Biochemist: The target is a bacterial protein containing a HicB-like antitoxin domain, with this sequence: MKPTFTALIEREDDMYVSLCPELDIASQGYTIEEARTNLKEAIELFFEYASDEEIKQRLKSEIYITPIEVEIGETENSIS

The binder is a nanobody, which starts as: EVQLVESGGGLVQPGGSLRLSCAASGVTNSGGIMGWFRQAPGKGREFVATHLAIRRSGRTNYADSVKGRFTISRDNAGNSVYLQMNSLRAEDTAVYYCLFFDNKRRGEDPAVRYWGQGTQVTVSS

Predicted starting complex, target first:
């Protein structure tokens, strides 16, 4: 079976940090693809050693990613 | 060439505490994953806790069965990892293994796992 998980990747200094929010597992690399591949390997390690109950619990995650529009720096609009 | 040396195991009563230590030598990738896994008699090795060190930040992960009782930490150099075990229970009895998971950073070879020899933790009344 080949479940699909989310990789959130962000720049941190001279590296990239990758996070799988469904599993709360992270990794890193010097490129985006390295961070992604290293995360995949960390996820596979987790599933190799996790109990069946731990796997079930972690596979229940639901992740929704959406933009949020905000106002910044405009201060006097509360009166008009 | 990577070697892991574990210490801190022993016999303790239920409700007691132990602190495990693991020192890695020969490591060239301080940003890898270190952690603790355990194997109870007659069972497979299972995940306990992991730590990923990323410069000024780190991420920890715990098995649900140890959350709130165990704390993983790592020294500033990233070569030693510790497991503080509080409120120990009989079901925590196991051989505890240190792991260094050397994720490749340049995307060529598969990651390599380095295991320690294990340290026995026995929780008995």
């Amino acid at each position: 079976m080949k479940p699909t998980f989310t990789a959130l990747i962000e720049r941190e200094d001279d590296m990239y940090v990758s996070l799988c929010p469904e599993l709360d597992i992270a990794s890193q690399g010097y490129t985006i693809e390295e961070a992604r591949t290293n995360l995949k390997e960390a996820i596979e390690l987790f599933f190799e050693y996790a109990s069946d109950e731990e796997i079930k619990q972690r596979l229940k995650s639901e992740i929704y990613i959406t933009p949020i529009e905000v106002e910044i720096g405009e201060t006097e609009n509360s009166i008009s | 060439e990577v070697q892991l040396v574990e210490s801190g195991g022993g016999l303790v009563q239920p409700g007691g505490s132990l602190r495990l230590s693991c020192a890695a030598s020969g490591v060239t990738n301080s940003g890898g994953i270190m952690g603790w896994f355990r194997q109870a008699p007659g069972k497979g090795r299972e995940f306990v806790a992991t730590h990923l060190a990323i410069r000024r930040s780190g991420r920890t992960n715990y098995a649900d069965s140890v959350k709130g009782r165990f704390t993983i930490s790592r020294d500033n150099a990233g070569n030693s990892v510790y497991l503080q075990m509080n409120s120990l229970r009989a079901e925590d009895t196991a051989v505890y293994y240190c792991l260094f998971f050397d994720n490749k950073r340049r995307g060529e070879d598969p990651a390599v796992r380095y295991w320690g020899q294990g340290t026995q933790v026995t929780v008995s009344s």

Where do they meet?

Structural biologist: The site spans target strands carrying Glu12, Val17 and Asp24 to Gln28, an acidic loop at Asp13 and Asp14, and a helix running through Asn38, Glu41, Leu45 and Tyr49. The binder's CDR2 loop lies against the strands, while CDR3 and several framework residues cover the helix. Numbering is sequential along each chain and follows no antibody scheme. Every structure and effect on binding here is computed, not measured.

Biochemist: The starting binder is our reference until a candidate improves on it. What about tyrosine in place of its Asn103, with glycine in place of Pro110?

Structural biologist: In CDR3, Asn103 rests against target Asn38, and Pro110 grazes target Glu41. The pair is computed to be unfavorable. No reliable bound arrangement emerges, so added bulk or a looser loop are only possible explanations.

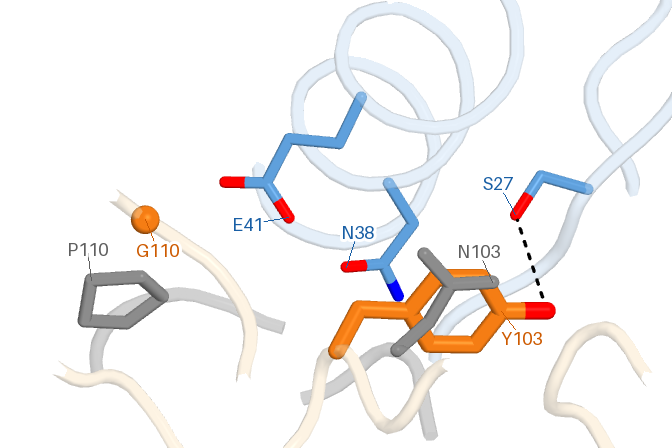
Tyrosine in place of Asn103 and glycine in place of Pro110 near target Ser27, Asn38 and Glu41, with old side chains gray, new ones orange and target residues blue. Only one of the repeated predictions is pictured each time, with dashes for its possible hydrogen bonds; the description keeps to bonds found in a majority of the models.

Biochemist: In CDR1, how about leucine in place of Gly31 and histidine in place of Gly32?

Structural biologist: Gly31 makes a backbone hydrogen bond to target Gln28, while Gly32 has no steady partner. By the model, this candidate is less likely to bind. Its placement is uncertain, though the loop may need glycine's flexibility at one of these positions.

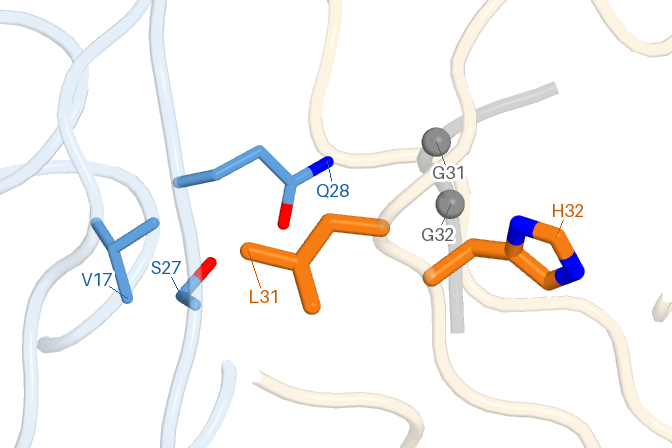
Leucine in place of Gly31 and histidine in place of Gly32, near target Val17, Ser27 and Gln28.

Biochemist: Suppose tyrosine in place of Asn103 comes with tryptophan in place of Ile54?

Structural biologist: Ile54, in CDR2, touches target Val17, and Asn103 touches target Asn38. This combination is computed to be unfavorable. It has no dependable pose; either large ring could be crowding the interface.

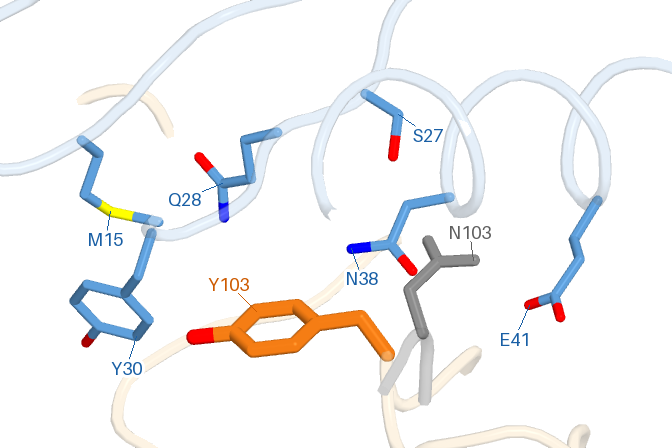
Tyrosine in place of Asn103, overlaid on the reference pose near target Ser27, Asn38 and Glu41.

Biochemist: And leucine in place of Asn103, alone?

Structural biologist: That removes the amide beside target Asn38, and the model makes binding less likely. The complex is poorly defined, but since leucine is similar in size, I suspect this spot prefers a polar group.

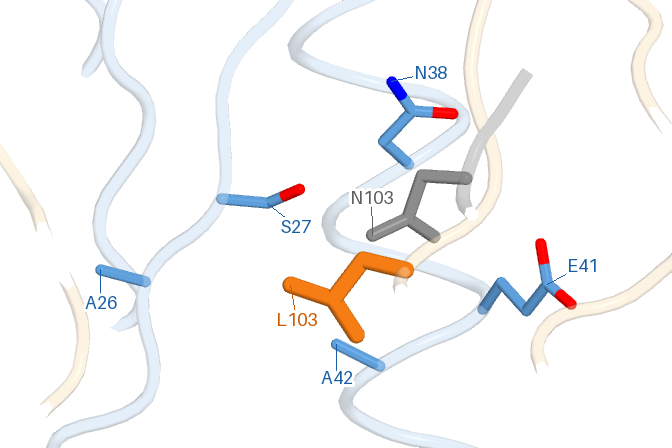
Leucine in place of Asn103, near target Ser27, Asn38 and Glu41.

Biochemist: What does proline in place of Ala111 do?

Structural biologist: Ala111, in CDR3, hydrogen-bonds through its backbone to target Glu41. The substitution is computed to be unfavorable, with no trustworthy pose. Proline lacks the backbone NH needed to donate that bond, which is a plausible cause.

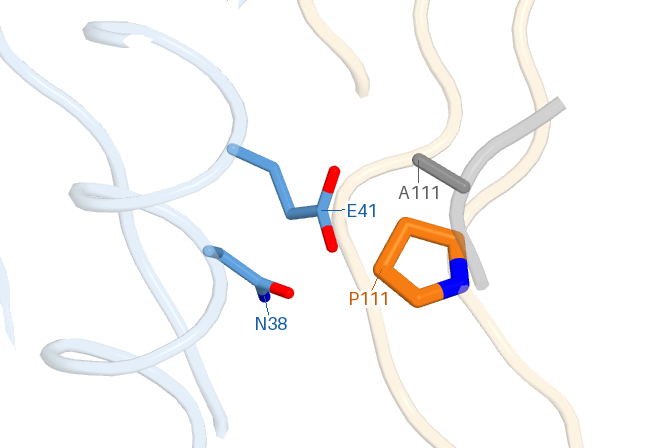
Proline in place of Ala111, near target Asn38 and Glu41.

Biochemist: What about threonine in place of Ile54, with proline in place of Arg55?

Structural biologist: Ile54 sits against target Val17, and Arg55 forms salt bridges with target Asp13 and Asp14. This candidate is far more likely to bind, by the model, and becomes the reference. Thr54 keeps the Val17 contact and adds a hydrogen bond to target Glu12. Pro55 nestles against target Glu12, Asp13 and Met15, and the backbone of binder Arg56 also bonds to Glu12. Threonine offers both a methyl and a hydroxyl to this mixed surface, and proline may steady the turn, but their contributions cannot be separated.

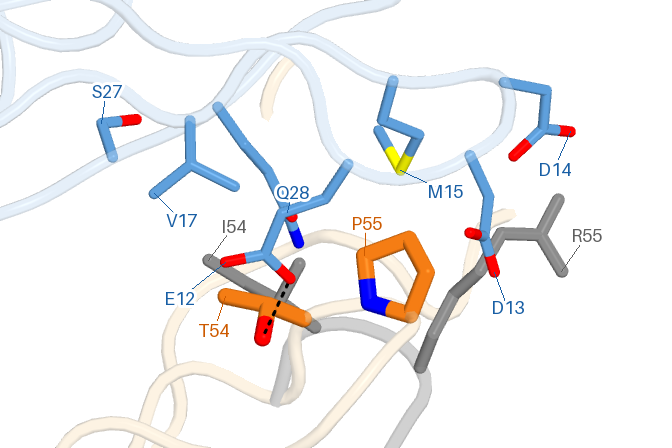
Threonine in place of Ile54 and proline in place of Arg55, near target Glu12, Asp13, Met15 and Val17.

Biochemist: On that background, how does tryptophan in place of Arg113 fare?

Structural biologist: Arg113, in CDR3, lies along target Leu45 and pairs with the charge of target Glu48. The change is computed to be strongly unfavorable. No convincing pose remains, perhaps because tryptophan adds bulk and cannot form the salt bridge.

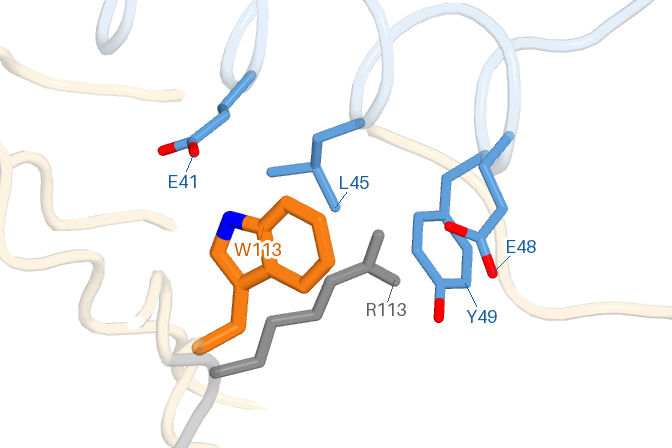
Tryptophan in place of Arg113, near target Leu45, Glu48 and Tyr49.

Biochemist: And alanine in place of Leu52?

Structural biologist: Leu52, in CDR2, covers target Ala26, Ser27 and Gln28. Binding becomes much less likely, by the model. Ala52 reaches only Ala26, and hydrogen bonds vanish between binder Thr54 and target Glu12, and between binder Asn61 and target Asp24. Leucine probably helps seat this whole stretch against the strand.

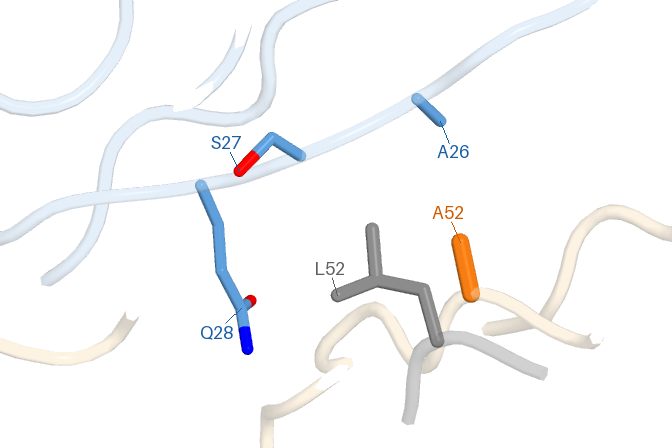
Alanine in place of Leu52, near target Ala26, Ser27 and Gln28.

Biochemist: What of asparagine in place of Leu52, plus histidine in place of Pro55?

Structural biologist: Leu52 spans target Ala26 to Gln28, and Pro55 meets target Glu12, Asp13 and Met15. Together the substitutions are computed to be highly unfavorable. Asn52 hydrogen-bonds to the Ala26 backbone, and His55 to Asp13 and Gln28, but binder Thr54 and Arg56 both lose their bonds to Glu12. The new polar contacts apparently do not make up for the disturbed fit.

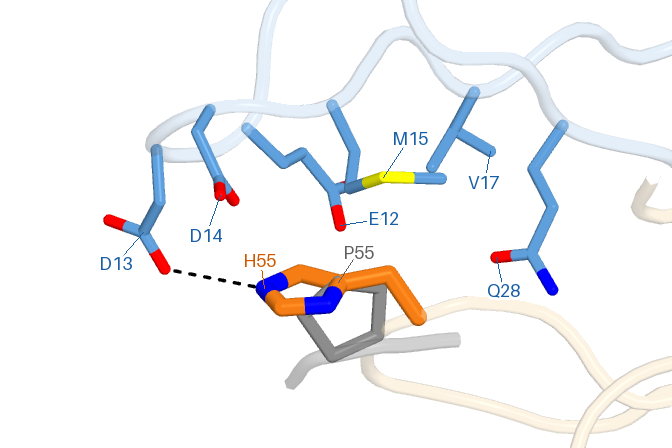
Histidine in place of Pro55, near target Glu12, Asp13, Met15 and Gln28.

Biochemist: How about isoleucine in place of Ala53 and serine in place of Thr54?

Structural biologist: The Ala53 backbone bonds to target Gln28, while Thr54 engages target Glu12 and Val17. By the model, this candidate is far less likely to bind. Ile53 keeps the backbone bond, but Ser54 trades both partners for Gln28, and binder Pro55 loses touch with target Glu12 and Asp13. Either the missing methyl or the bulkier neighbor could be shifting the loop.

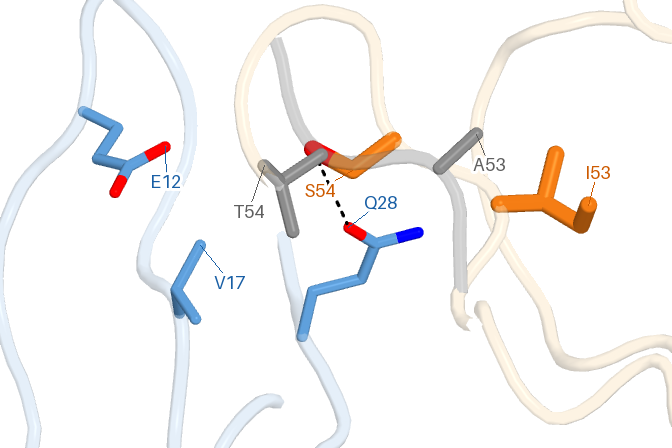
Isoleucine in place of Ala53 and serine in place of Thr54, near target Glu12, Val17 and Gln28.

Biochemist: What happens with leucine in place of Arg113?

Structural biologist: The arginine contacts target Leu45 and Glu48, and replacing it is computed to be very unfavorable. Leu113 touches target Leu45 and Tyr49, but the salt bridge is gone, as is some helix packing by binder Phe47 and Leu99. Taken with the tryptophan result, this suggests that the positive charge matters.

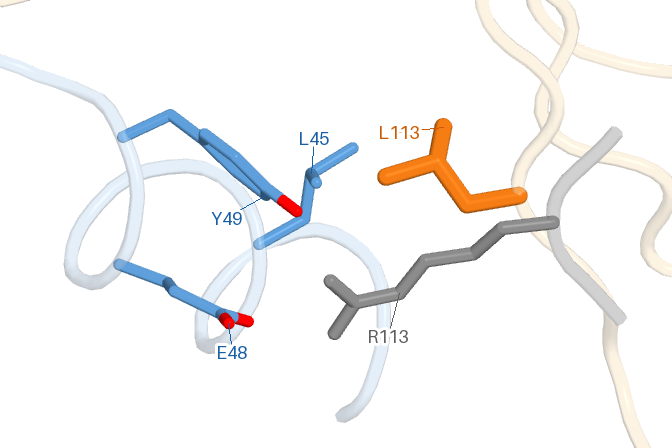
Leucine in place of Arg113, near target Leu45, Glu48 and Tyr49.

Biochemist: And glycine in place of Ala53, with arginine in place of Pro55?

Structural biologist: Ala53 has its backbone bond to target Gln28, and Pro55 fits against target Glu12, Asp13 and Met15. The model finds this pair much less likely to bind. Gly53 hardly reaches Gln28, and Arg55 exchanges the proline's packing for a salt bridge with target Asp14. Both changes add flexibility, which may cost more than the charge pair returns.

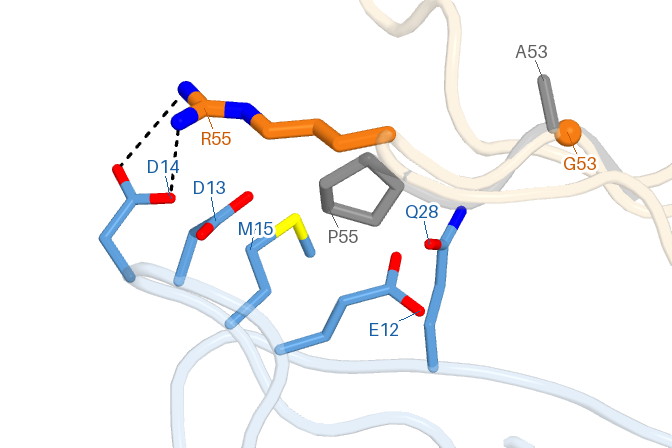
Glycine in place of Ala53 and arginine in place of Pro55, near target Asp13, Asp14 and Gln28.

Biochemist: What about tyrosine in place of both Leu52 and Leu99?

Structural biologist: Leu52 lies over target Ala26 to Gln28, and Leu99, in CDR3, meets target Leu45. The result is computed to be strongly unfavorable. The binder cannot be placed with confidence; one or both sites may lack room for a ring.

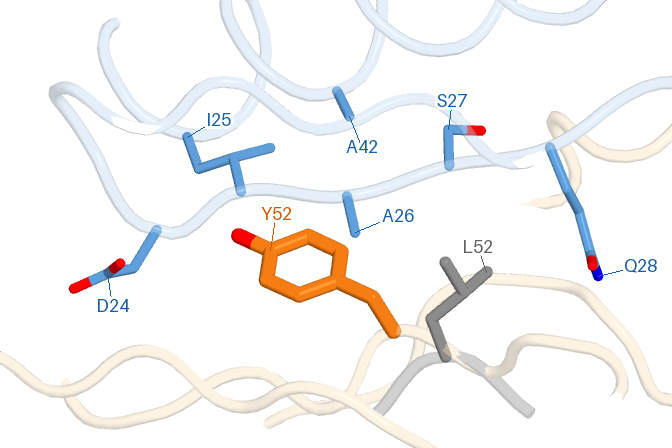
Tyrosine in place of Leu52, near target Asp24 to Gln28 and Ala42.

Biochemist: And isoleucine in place of Leu52?

Structural biologist: The leucine's partners are again target Ala26, Ser27 and Gln28. This candidate is less likely to bind, by the model. Ile52 touches the same residues, so the contacts do not explain the difference, although branching nearer the backbone might fit less well.

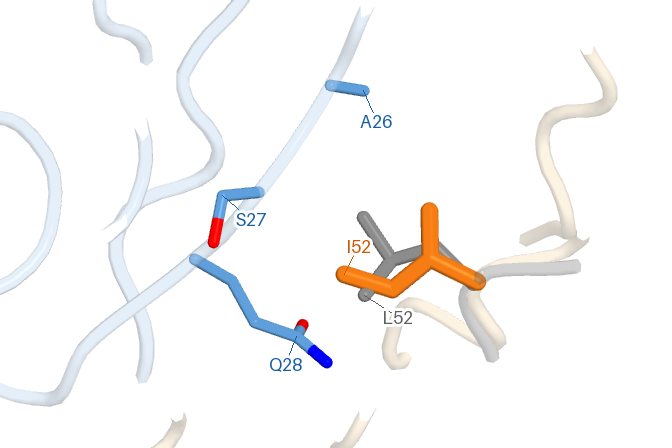
Isoleucine in place of Leu52, near target Ala26, Ser27 and Gln28.

Biochemist: What does aspartate in place of Arg106 do?

Structural biologist: Arg106, in CDR3, only brushes target Glu34. The substitution is computed to be favorable and is carried into the reference. Asp106 has no lasting target contact, while binder Arg105 now leans on Glu34 and binder Leu99 leaves target Leu45. Those contacts give no clear explanation; the effect may be indirect, through the shape or charge of this basic loop.

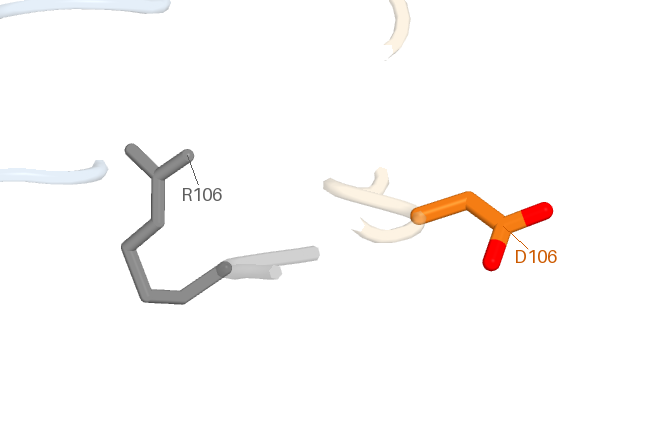
Aspartate in place of Arg106, with the old binder overlaid on the new pose and no target residue near enough to draw.

Biochemist: How about lysine in place of Gly31 and valine in place of Ala53?

Structural biologist: Both original residues bond through their backbones to target Gln28. By the model, binding is less likely. Both bonds survive, and Lys31 adds contact with target Met15, so the cause is not evident from the interface.

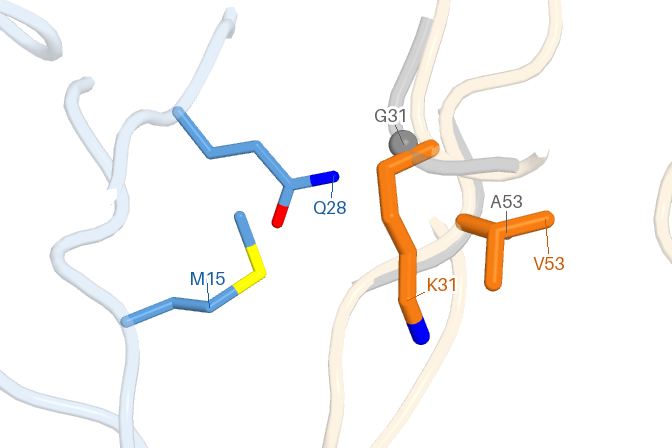
Lysine in place of Gly31 and valine in place of Ala53, near target Met15 and Gln28.

Biochemist: And glutamine in place of both Ala53 and Asn103?

Structural biologist: In the reference, their backbones bond to target Gln28 and Asn38, respectively. This candidate is more likely to bind, by the model, and takes over as the reference. Both bonds persist, while Gln103 also lies against Asn38 and adds hydrogen bonds to its backbone and to target Ser27 and Glu41. The longer amide seems to bridge strand and helix, although Gln53 may share the credit.

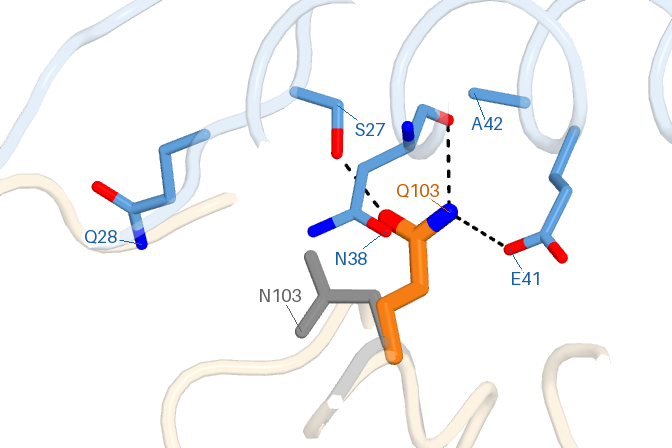
Glutamine in place of Asn103, near target Ser27, Asn38 and Glu41.

Biochemist: What about lysine in place of Gln103?

Structural biologist: Gln103 links target Ser27, Asn38 and Glu41. Lysine there is computed to be unfavorable. It lies against target Met15, Gln28 and Tyr30 without the glutamine's hydrogen bonds, and binder Arg105 loses a salt bridge to Glu41. This spot probably suits an amide, which can both donate and accept hydrogen bonds.

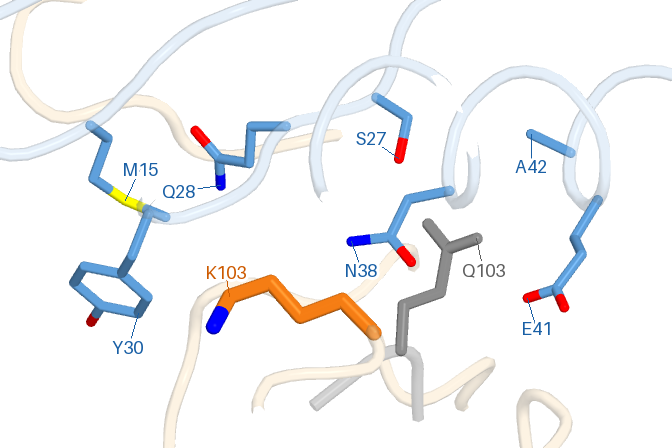
Lysine in place of Gln103, near target Met15, Gln28, Tyr30 and Asn38.

Biochemist: And leucine in place of Ile33, with isoleucine in place of Ser57?

Structural biologist: Ile33, in CDR1, skims target Ala26, Ser27 and Ala42, while Ser57, in CDR2, just reaches target Glu12. The model rates this candidate less likely to bind. Leu33 grazes target Leu45, Ile57 has no stable partner, and binder Arg105 loses its contacts with target Glu34 and Glu41. An indirect disturbance of CDR3 may be responsible.

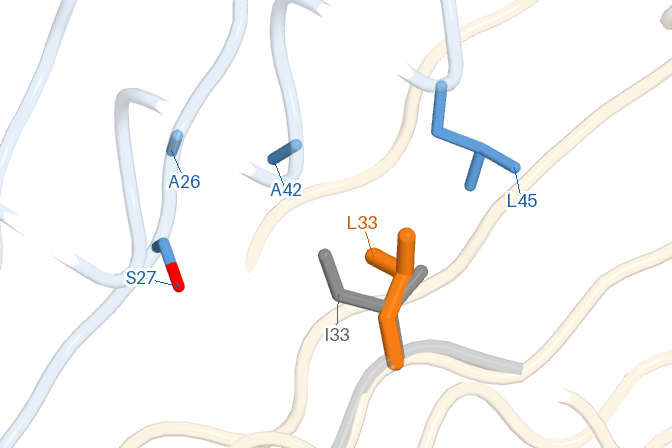
Leucine in place of Ile33, near target Ala26, Ser27, Ala42 and Leu45.

Biochemist: Which design comes out best overall?

Structural biologist: It is the reference carrying Gln53, Thr54, Pro55, Gln103 and Asp106, which by the model is far more likely to bind than the start. Its sequence is: EVQLVESGGGLVQPGGSLRLSCAASGVTNSGGIMGWFRQAPGKGREFVATHLQTPRSGRTNYADSVKGRFTISRDNAGNSVYLQMNSLRAEDTAVYYCLFFDQKRDGEDPAVRYWGQGTQVTVSS

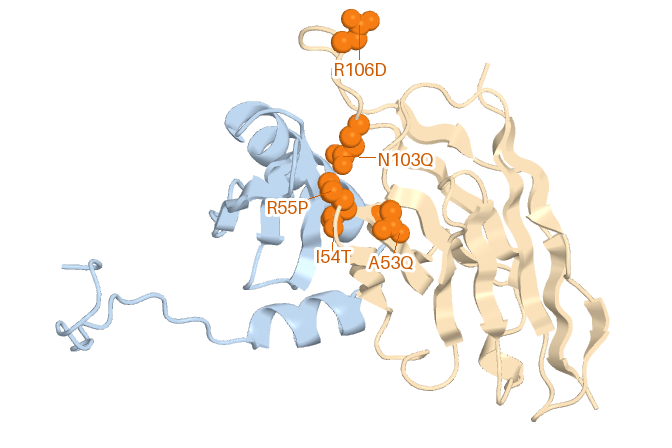
The whole final complex, with the target pale blue, the binder pale orange and the side chains that differ from the start as orange spheres.

Biochemist: So what does this target want from a binder?

Structural biologist: Along the strands, the predictions favor a closely fitted CDR2. That means leucine at binder position 52 over target Ala26 to Gln28, and the threonine and proline pair at 54 and 55 against target Glu12, Asp13, Met15 and Val17. The backbones of binder residues 31 and 53 hold target Gln28.

Along the helix, they favor an amide at binder position 103, with glutamine reaching target Ser27, Asn38 and Glu41, and arginine at 113 to pair with target Glu48. They also favor keeping a backbone NH at binder position 111, and aspartate over arginine at 106. The binder's Leu99 and Phe101 cover target Leu45, and its Phe37, Phe47 and Trp115 surround target Tyr49, although no candidate tests these individually.

The predictions argue against shrinking or reshaping binder Leu52, putting hydrophobic residues at 103 or 113, using lysine at 103, or placing proline at 111. Extra hydrogen bonds or salt bridges are favored only when the surrounding fit is preserved.